User: The target is an ATP synthase F1 complex delta/epsilon subunit N-terminal domain-containing protein from Candidatus Wildermuthbacteria.

Target sequence: MMFPLSIFAFDREVFTGSARSLSVPGALGRMQILPDHIPIVSSLVAGEVVIEKEDGTRETLPIESGILEVNKKEVVALVNF

Starting nanobody, numbered sequentially along the chain: QVQLQESGGGLVQPGGSLRLSCAASGSTFSDLVIGWYRQDPGKGRELVALILTNGRTRYAGSVKGRFTISRDNAKNTVYLEMSSLKPEDTAVYYCNALAKDSGGIIERFWGQGTQVTVSS

In silico complex, binder last:
């Protein structure tokens, strides 16, 4: 129960792999992305992006802003630190 | 304000090739993240290819090995080279740019789109 996730900064790839969940600081509040989440586009604000990776470990990215794009095939985010 | 102008669309036969161009103005081009999206009638836009400020690229699985995105910072232009075109590649193709303003806010800008039709 995982989904493909890619996170980019403007000048580099930050994360590419499978994730069990993604928690993000959305403009309207924190949100959690799970497999089969409905398609959305959301602005991200300052806060922590938390990735639950394929192996169950967590990675935390402190961001200043971003854009999150969820579709049927994958989740993509572009973030600014 | 970033302005984007696509060109290069048209009608091609299956197996054919096209090169799309996206000319950008209104911001420092080398600071933009630029991508190509496509849209079938009645559907949402789908990311096709993305190119970062350092030239790193990402492709949708359906176009890997057939499409190539590239950027020419001297000409403020991004290209999408499409080969081995299939009828399912038929769509309006949009150039998209992401820019940061001075406060770090990310803005998204779209071009007007260019039609690609793959039909015999």

Reply: Every structure and effect described here comes from a computer prediction, not from measurement.

User: What happens in the first round, when the nanobody's Ala99 is mutated to Lys?

Reply: Predicted binding is essentially unchanged. This CDR3 position only grazes the target's Phe10 with either side chain, so the added length and charge appear to find no partner. The starting sequence remains the working design.

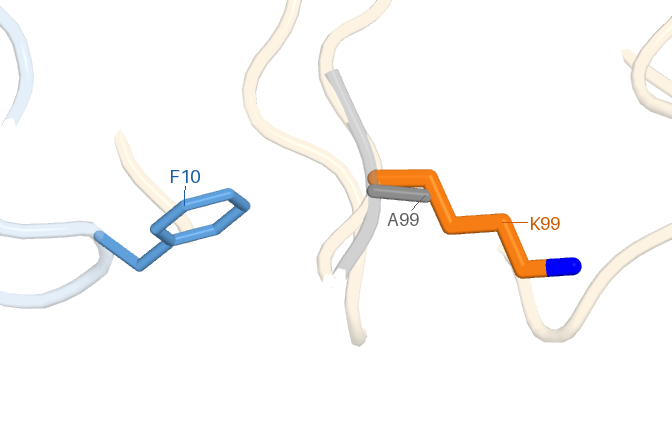
Ala99 to Lys near the target's Phe10, with the old side chain gray, the new one orange and target residues blue. In every panel, a dashed line is a polar contact in that particular model; the discussion ignores those that don't recur across predictions.

User: What about its neighbor, Leu98 to Tyr?

Reply: The mutant is predicted to bind more tightly, and Tyr98 enters the working design. Leucine rests against the target's Leu78. Tyrosine keeps that contact, reaches the target's Phe10 and Ile67, and hydrogen bonds to its Glu69, while the nanobody's Ile106 gains contact with target Val79. A ring tipped with a hydroxyl plausibly suits a hydrophobic patch bordered by an acid.

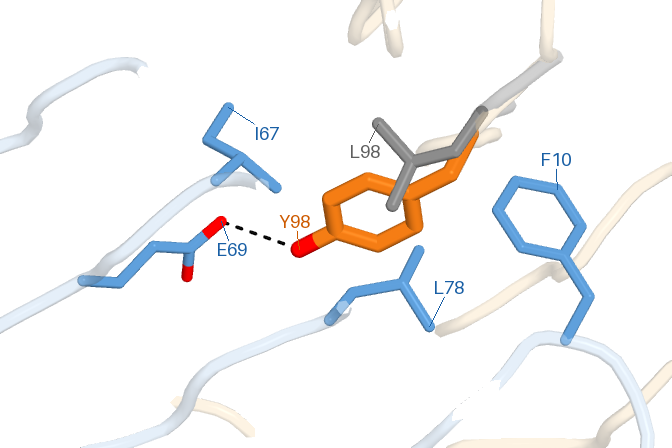
Leu98 to Tyr, with the target's Phe10, Ile67, Glu69 and Leu78.

User: Further along CDR3, what does Gly104 to Ser do?

Reply: It is computed to be neutral and is not kept. Both residues hydrogen bond to the target's Ser65 through the backbone, and the serine side chain adds no contact.

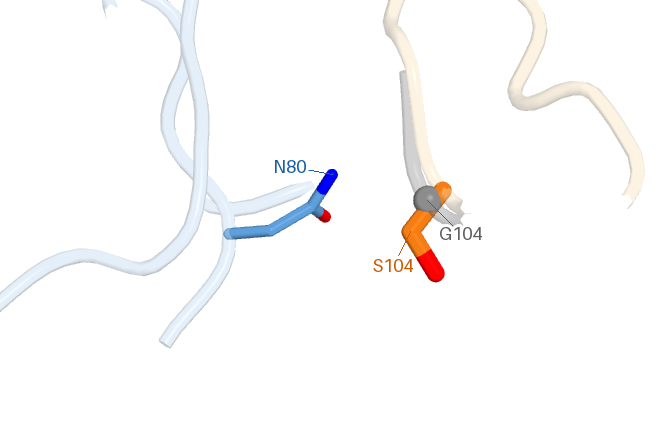
Gly104 to Ser beside the target's Asn80.

User: And Asn54 to Gln, in CDR2?

Reply: Predicted binding stays about level, so Asn54 remains. Asparagine lies against the target's Asp11 and hydrogen bonds to its backbone. The longer glutamine keeps the contact without the bond, which suggests that bond is dispensable.

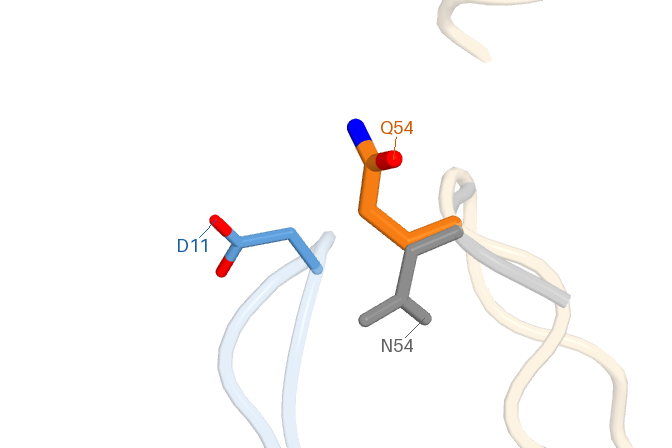
Asn54 to Gln next to the target's Asp11.

User: How does Leu52 to Gly fare in the same loop?

Reply: Predicted binding is far weaker, and Leu52 stays. Leucine nestles against the target's Phe8, Asp11 and Arg12, whereas the glycine variant cannot be placed on the target reliably. Removing the side chain probably strips away important packing and may also loosen the loop.

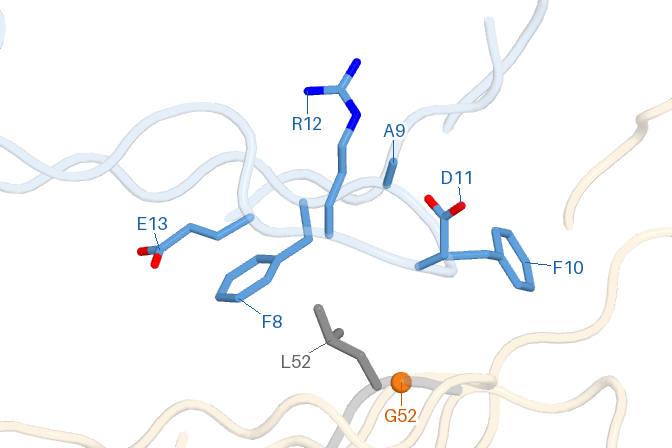
Leu52 to Gly, with the target's stretch from Phe8 to Glu13.

User: What comes of Thr53 to Ser?

Reply: This is a poorer predicted binder, so threonine is retained. Both residues hydrogen bond to the backbone of the target's Phe10, through main chain and side chain alike, but only threonine also packs against that residue. Its methyl group, which serine lacks, is the likely difference.

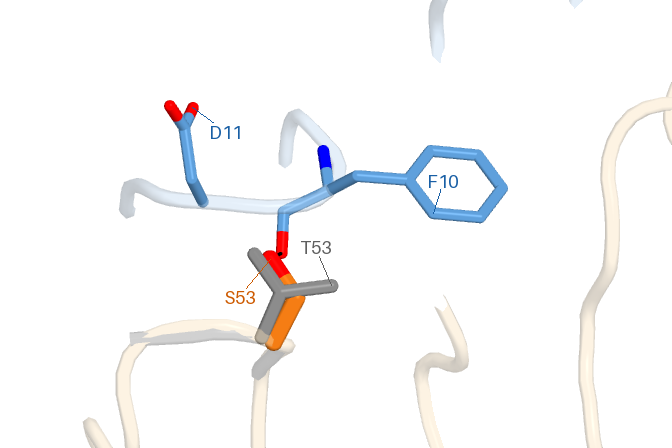
Thr53 to Ser, with the target's Phe10 and Asp11.

User: Back in CDR3, what about Arg108 to Lys?

Reply: There is little change in predicted binding, and Arg108 stays. Lysine preserves the salt bridge to the target's Glu69 and the contact with its Ile67, giving up only its Val41. Either long, positive side chain seems to serve.

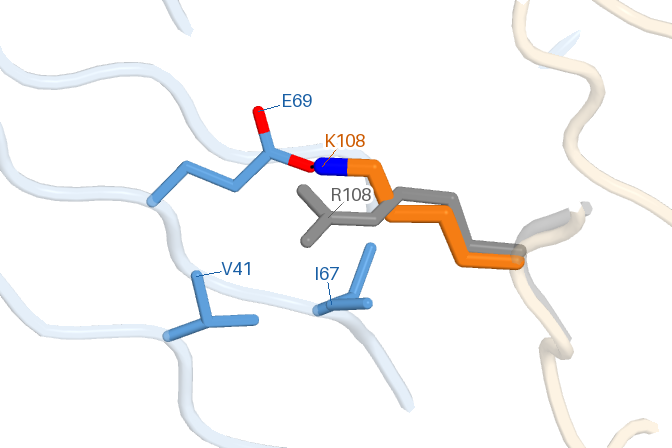
Arg108 to Lys, with the target's Val41, Ile67 and Glu69.

User: And if Thr53 goes to Asp?

Reply: The mutation is computed to be strongly unfavorable and is dropped. No dependable binding arrangement emerges, so the cause can only be inferred. Aspartate lacks both the methyl that meets the target's Phe10 and the hydroxyl that can donate a hydrogen bond to its backbone. It would also bring negative charge near the target's Asp11.

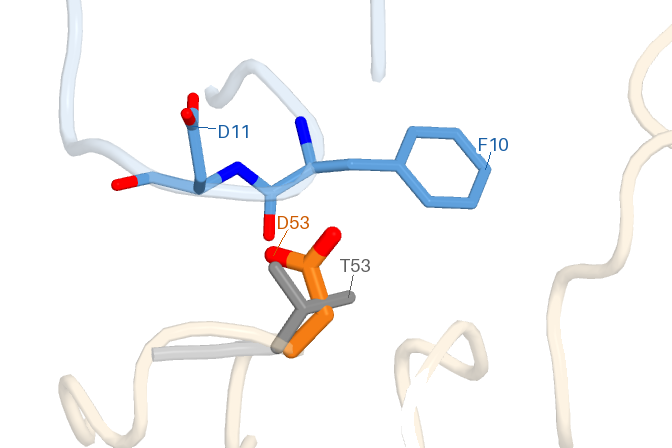
Thr53 to Asp laid onto the working design's pose, with the target's Phe10 and Asp11.

User: What does Lys100 to Leu do in CDR3?

Reply: The variant is predicted to bind about as well, and Lys100 remains. Leucine still lies against the target's Phe10 and Asn80, but lysine's hydrogen bond to Asn80 disappears, as does the one from the nanobody's Tyr98 to target Glu69. Neither bond looks essential, nor does the charge at position 100.

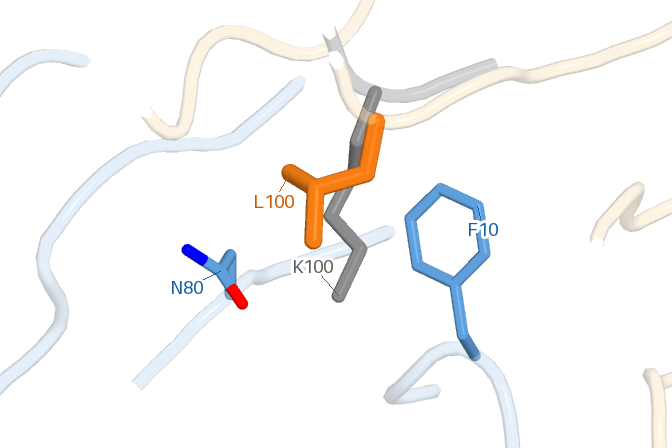
Lys100 to Leu, with the target's Phe10 and Asn80.

User: How about Leu52 to Val?

Reply: It is predicted to bind more weakly, so leucine stays. Valine still meets the target's Phe8 and Arg12 but not its Asp11, and the nanobody's Ile106 loses touch with target Val79. Taken with the larger loss for glycine, this suggests the site needs leucine's reach and bulk.

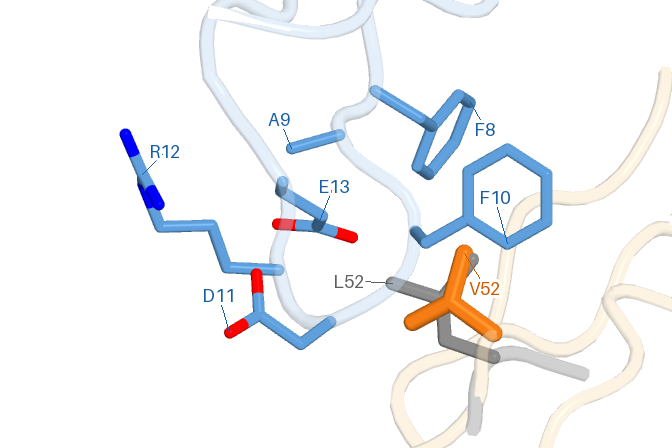
Leu52 to Val, with target residues Phe8 through Glu13.

User: What is the effect of Arg58 to His, also in CDR2?

Reply: Predicted binding is stronger, and His58 joins Tyr98 in the working design. Arginine touches the target's Phe8, hydrogen bonds to its Ser6 and forms a salt bridge with its Glu74. Histidine keeps Phe8, loses Ser6 and makes a hydrogen bond to Glu74 instead. Those contacts alone do not explain the gain, though a compact ring may settle beside Phe8 more readily than a long, flexible chain.

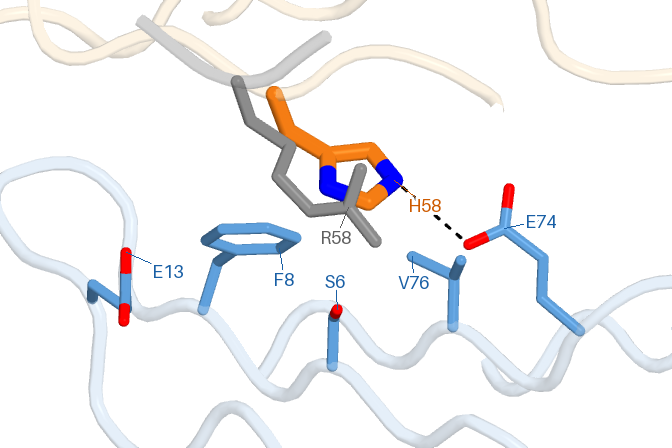
Arg58 to His, with the target's Ser6, Phe8, Glu13, Glu74 and Val76.

User: And Ile106 to Phe, in CDR3?

Reply: That gives a much poorer predicted binder, and Ile106 is kept. Isoleucine sits among the target's Phe10, Gly66, Ile67, Leu78 and Val79. Phenylalanine loses only Val79, which hardly accounts for so large a drop. The broad, rigid ring may fit badly in a space suited to a branched aliphatic side chain.

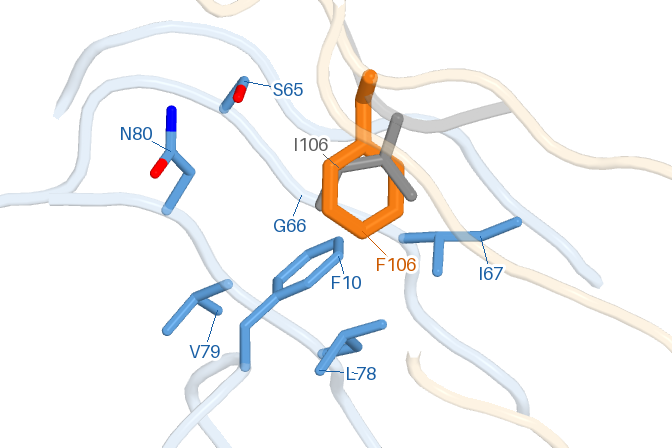
Ile106 to Phe, with the target's Phe10, Ser65 to Ile67, and Leu78 to Asn80.

User: What if Ala99 to Met, Lys100 to His and Ile106 to Ser come together?

Reply: The combination is predicted to bind far more weakly, and none of it is carried forward. Met99 just brushes the target's Phe10, as alanine does, and His100 keeps lysine's contacts with target Phe10 and Asn80. Ser106, however, makes no lasting contact, and the nanobody's Tyr98 loses its hold on Phe10. Emptying the hydrophobic site at 106 is a plausible cause, but this round cannot separate the mutations.

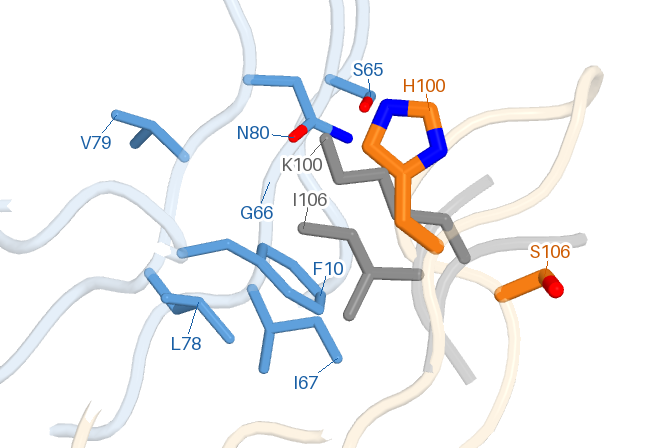
Ile106 to Ser and Lys100 to His, with the target's Phe10, Ser65 to Ile67, and Leu78 to Asn80.

User: How about Gly104 to Asn, Ile105 to Leu and Arg108 to Gln together?

Reply: Predicted binding hardly moves, and the working design stays as it is. Asn104 keeps glycine's backbone hydrogen bonds, here to the target's Ser65 and Asn80, and both it and the nanobody's Ile106 now lean on Asn80. Leu105 skims those same target residues, where isoleucine has no stable contact. Gln108 still meets target Ile67 but loses the salt bridge to Glu69. Either these changes matter little, or gains and losses cancel.

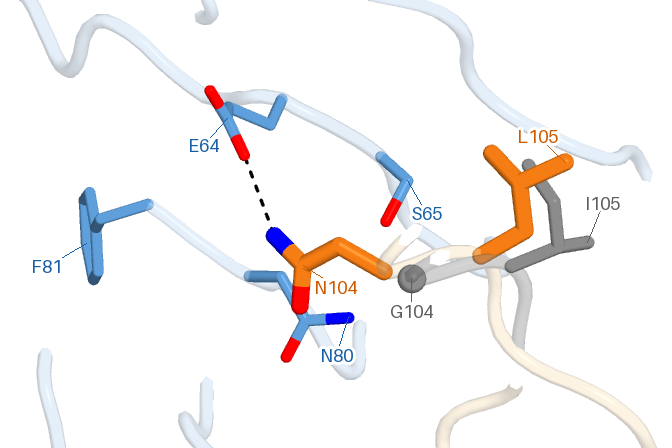
Gly104 to Asn and Ile105 to Leu, with the target's Glu64, Ser65, Asn80 and Phe81.

User: What does Gly103 to Arg do?

Reply: It is computed to make no real difference and is left out. Neither residue makes a persistent contact with the target, so this part of CDR3 seems to have room for a large side chain but nothing for it to engage.

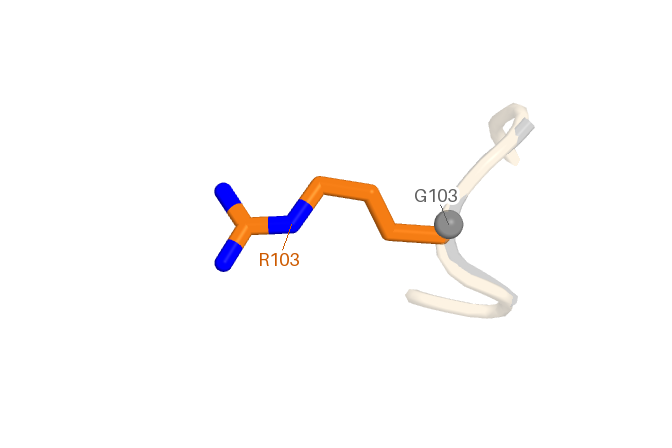
Gly103 to Arg, with no target residue close enough to be drawn.

User: And Tyr98 to Val?

Reply: Predicted binding is about the same, so Tyr98 stays. Valine touches the target's Phe10 and Leu78 but gives up its Ile67 and Glu69. The nanobody's Ile106 also shifts, trading target Leu78 and Val79 for Ser65. Tyrosine's earlier advantage over leucine therefore cannot simply be credited to its ring or hydrogen bond. Tyrosine and valine share a contact with Phe10 that the starting leucine lacks, which may matter, although they are compared in different backgrounds.

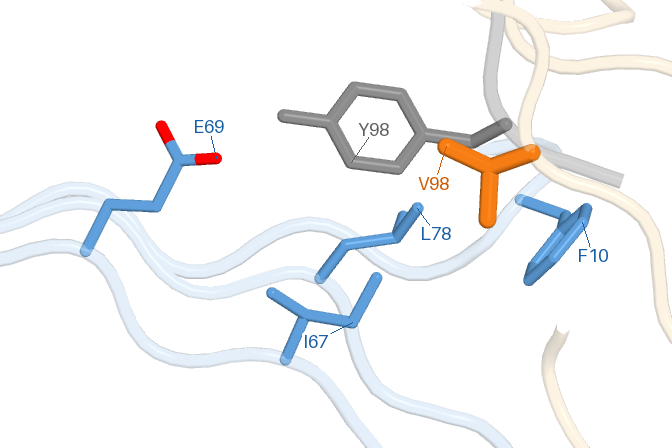
Tyr98 to Val, with the target's Phe10, Ile67, Glu69 and Leu78.

User: What follows from combining Ile34 to Leu, Ala99 to Lys and Gly104 to Asn?

Reply: The result is a better predicted binder, and all three mutations enter the working design. Position 34, in CDR1, has no regular contact with the target before or after, and Lys99 only grazes target Phe10. Asn104 keeps the backbone bond to the target's Ser65, loses the one to its Asn80 and adds a hydrogen bond to its Glu64. The nanobody's Ile106 exchanges target Val79 for Asn80. This round does not show which mutation is responsible.

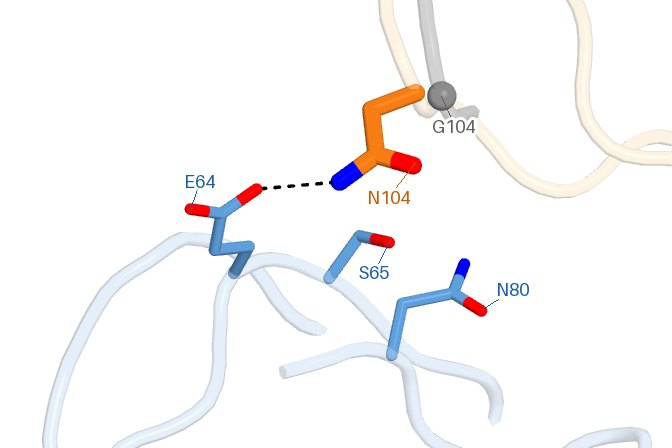
Gly104 to Asn, with the target's Glu64, Ser65 and Asn80.

User: How does Arg108 to Tyr fare?

Reply: It is computed to be unfavorable, so arginine remains. Tyrosine keeps the contact with the target's Ile67 but cannot form the salt bridge to its Glu69. Lost charge may contribute, yet glutamine is tolerated here as part of a combination, so the stiff, bulky ring may also be at fault.

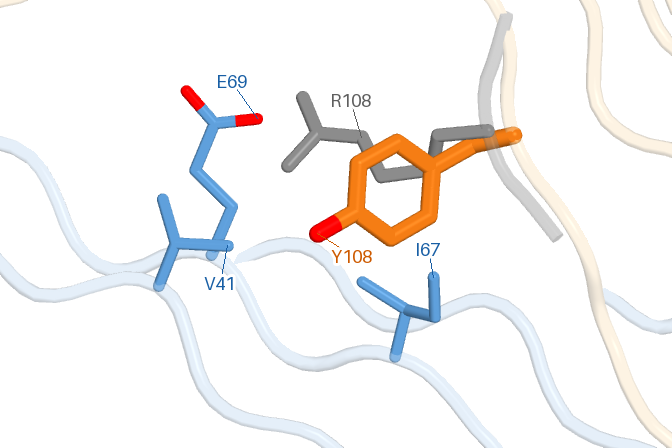
Arg108 to Tyr, with the target's Val41, Ile67 and Glu69.

User: What about reverting Asn104 to Gly?

Reply: Predicted binding is much as before, and Asn104 stays. Glycine gives up the hydrogen bond to the target's Glu64, keeps the backbone bond to its Ser65 and regains the one to its Asn80. The nanobody's Ile106 returns from target Asn80 to Val79. Asn104 thus seems unnecessary for the combination's gain. That leaves Leu34, Lys99 or both, perhaps acting through loop shape, since their contacts offer no explanation.

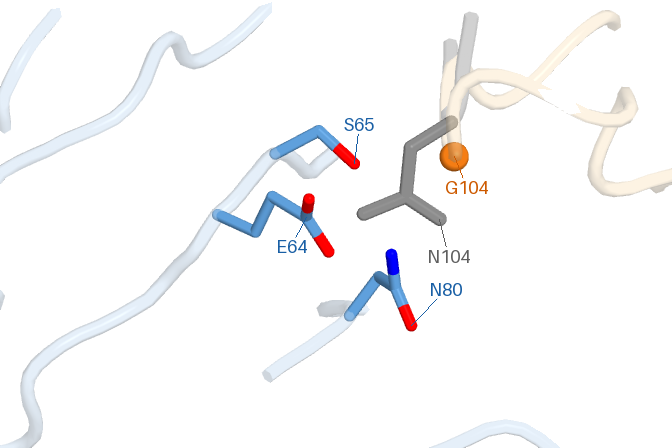
Asn104 to Gly, with the target's Glu64, Ser65 and Asn80.

User: Which design is best overall?

Reply: It is the working design carrying Ile34 to Leu, Arg58 to His, Leu98 to Tyr, Ala99 to Lys and Gly104 to Asn. It is predicted to bind far more tightly than the starting nanobody, with a confidently modelled interface.

Its sequence is: QVQLQESGGGLVQPGGSLRLSCAASGSTFSDLVLGWYRQDPGKGRELVALILTNGRTHYAGSVKGRFTISRDNAKNTVYLEMSSLKPEDTAVYYCNAYKKDSGNIIERFWGQGTQVTVSS

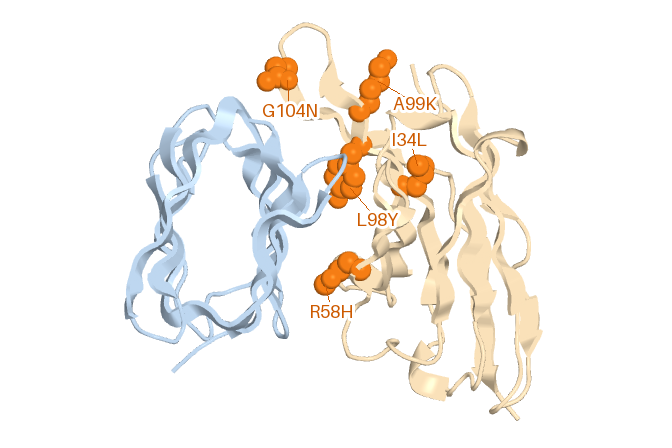
The whole final complex, with the target pale blue, the nanobody pale orange and the side chains that differ from the start as orange spheres.

User: So what does this target want from a binder?

Reply: The predictions favor closely fitted hydrophobic packing around the target's Phe8, Phe10, Ile67 and Leu78. In the nanobody's CDR2, that means leucine at 52 against Phe8 and Arg12, threonine at 53 to pack against Phe10 and bond to its backbone, and histidine over arginine at 58, beside Phe8 and Glu74. In CDR3, they favor isoleucine at 106 and a side chain at 98 that reaches both Phe10 and Leu78, as tyrosine and valine do.

Nanobody position 108 suits a long, flexible residue, with arginine or lysine pairing with the target's Glu69. The nanobody's Val33, Tyr37, Leu47, Leu50 and Arg56 also line the modelled interface but are untested. Leu34 and Lys99 are best kept together, while positions 54, 100, 103 and 104 tolerate the substitutions tried singly.

The predictions argue against shrinking the nanobody's Leu52, putting serine or especially aspartate at 53, and placing a bulky aromatic ring at 106 or 108. A small polar residue at 106 is also suspect, though it appears only in combination.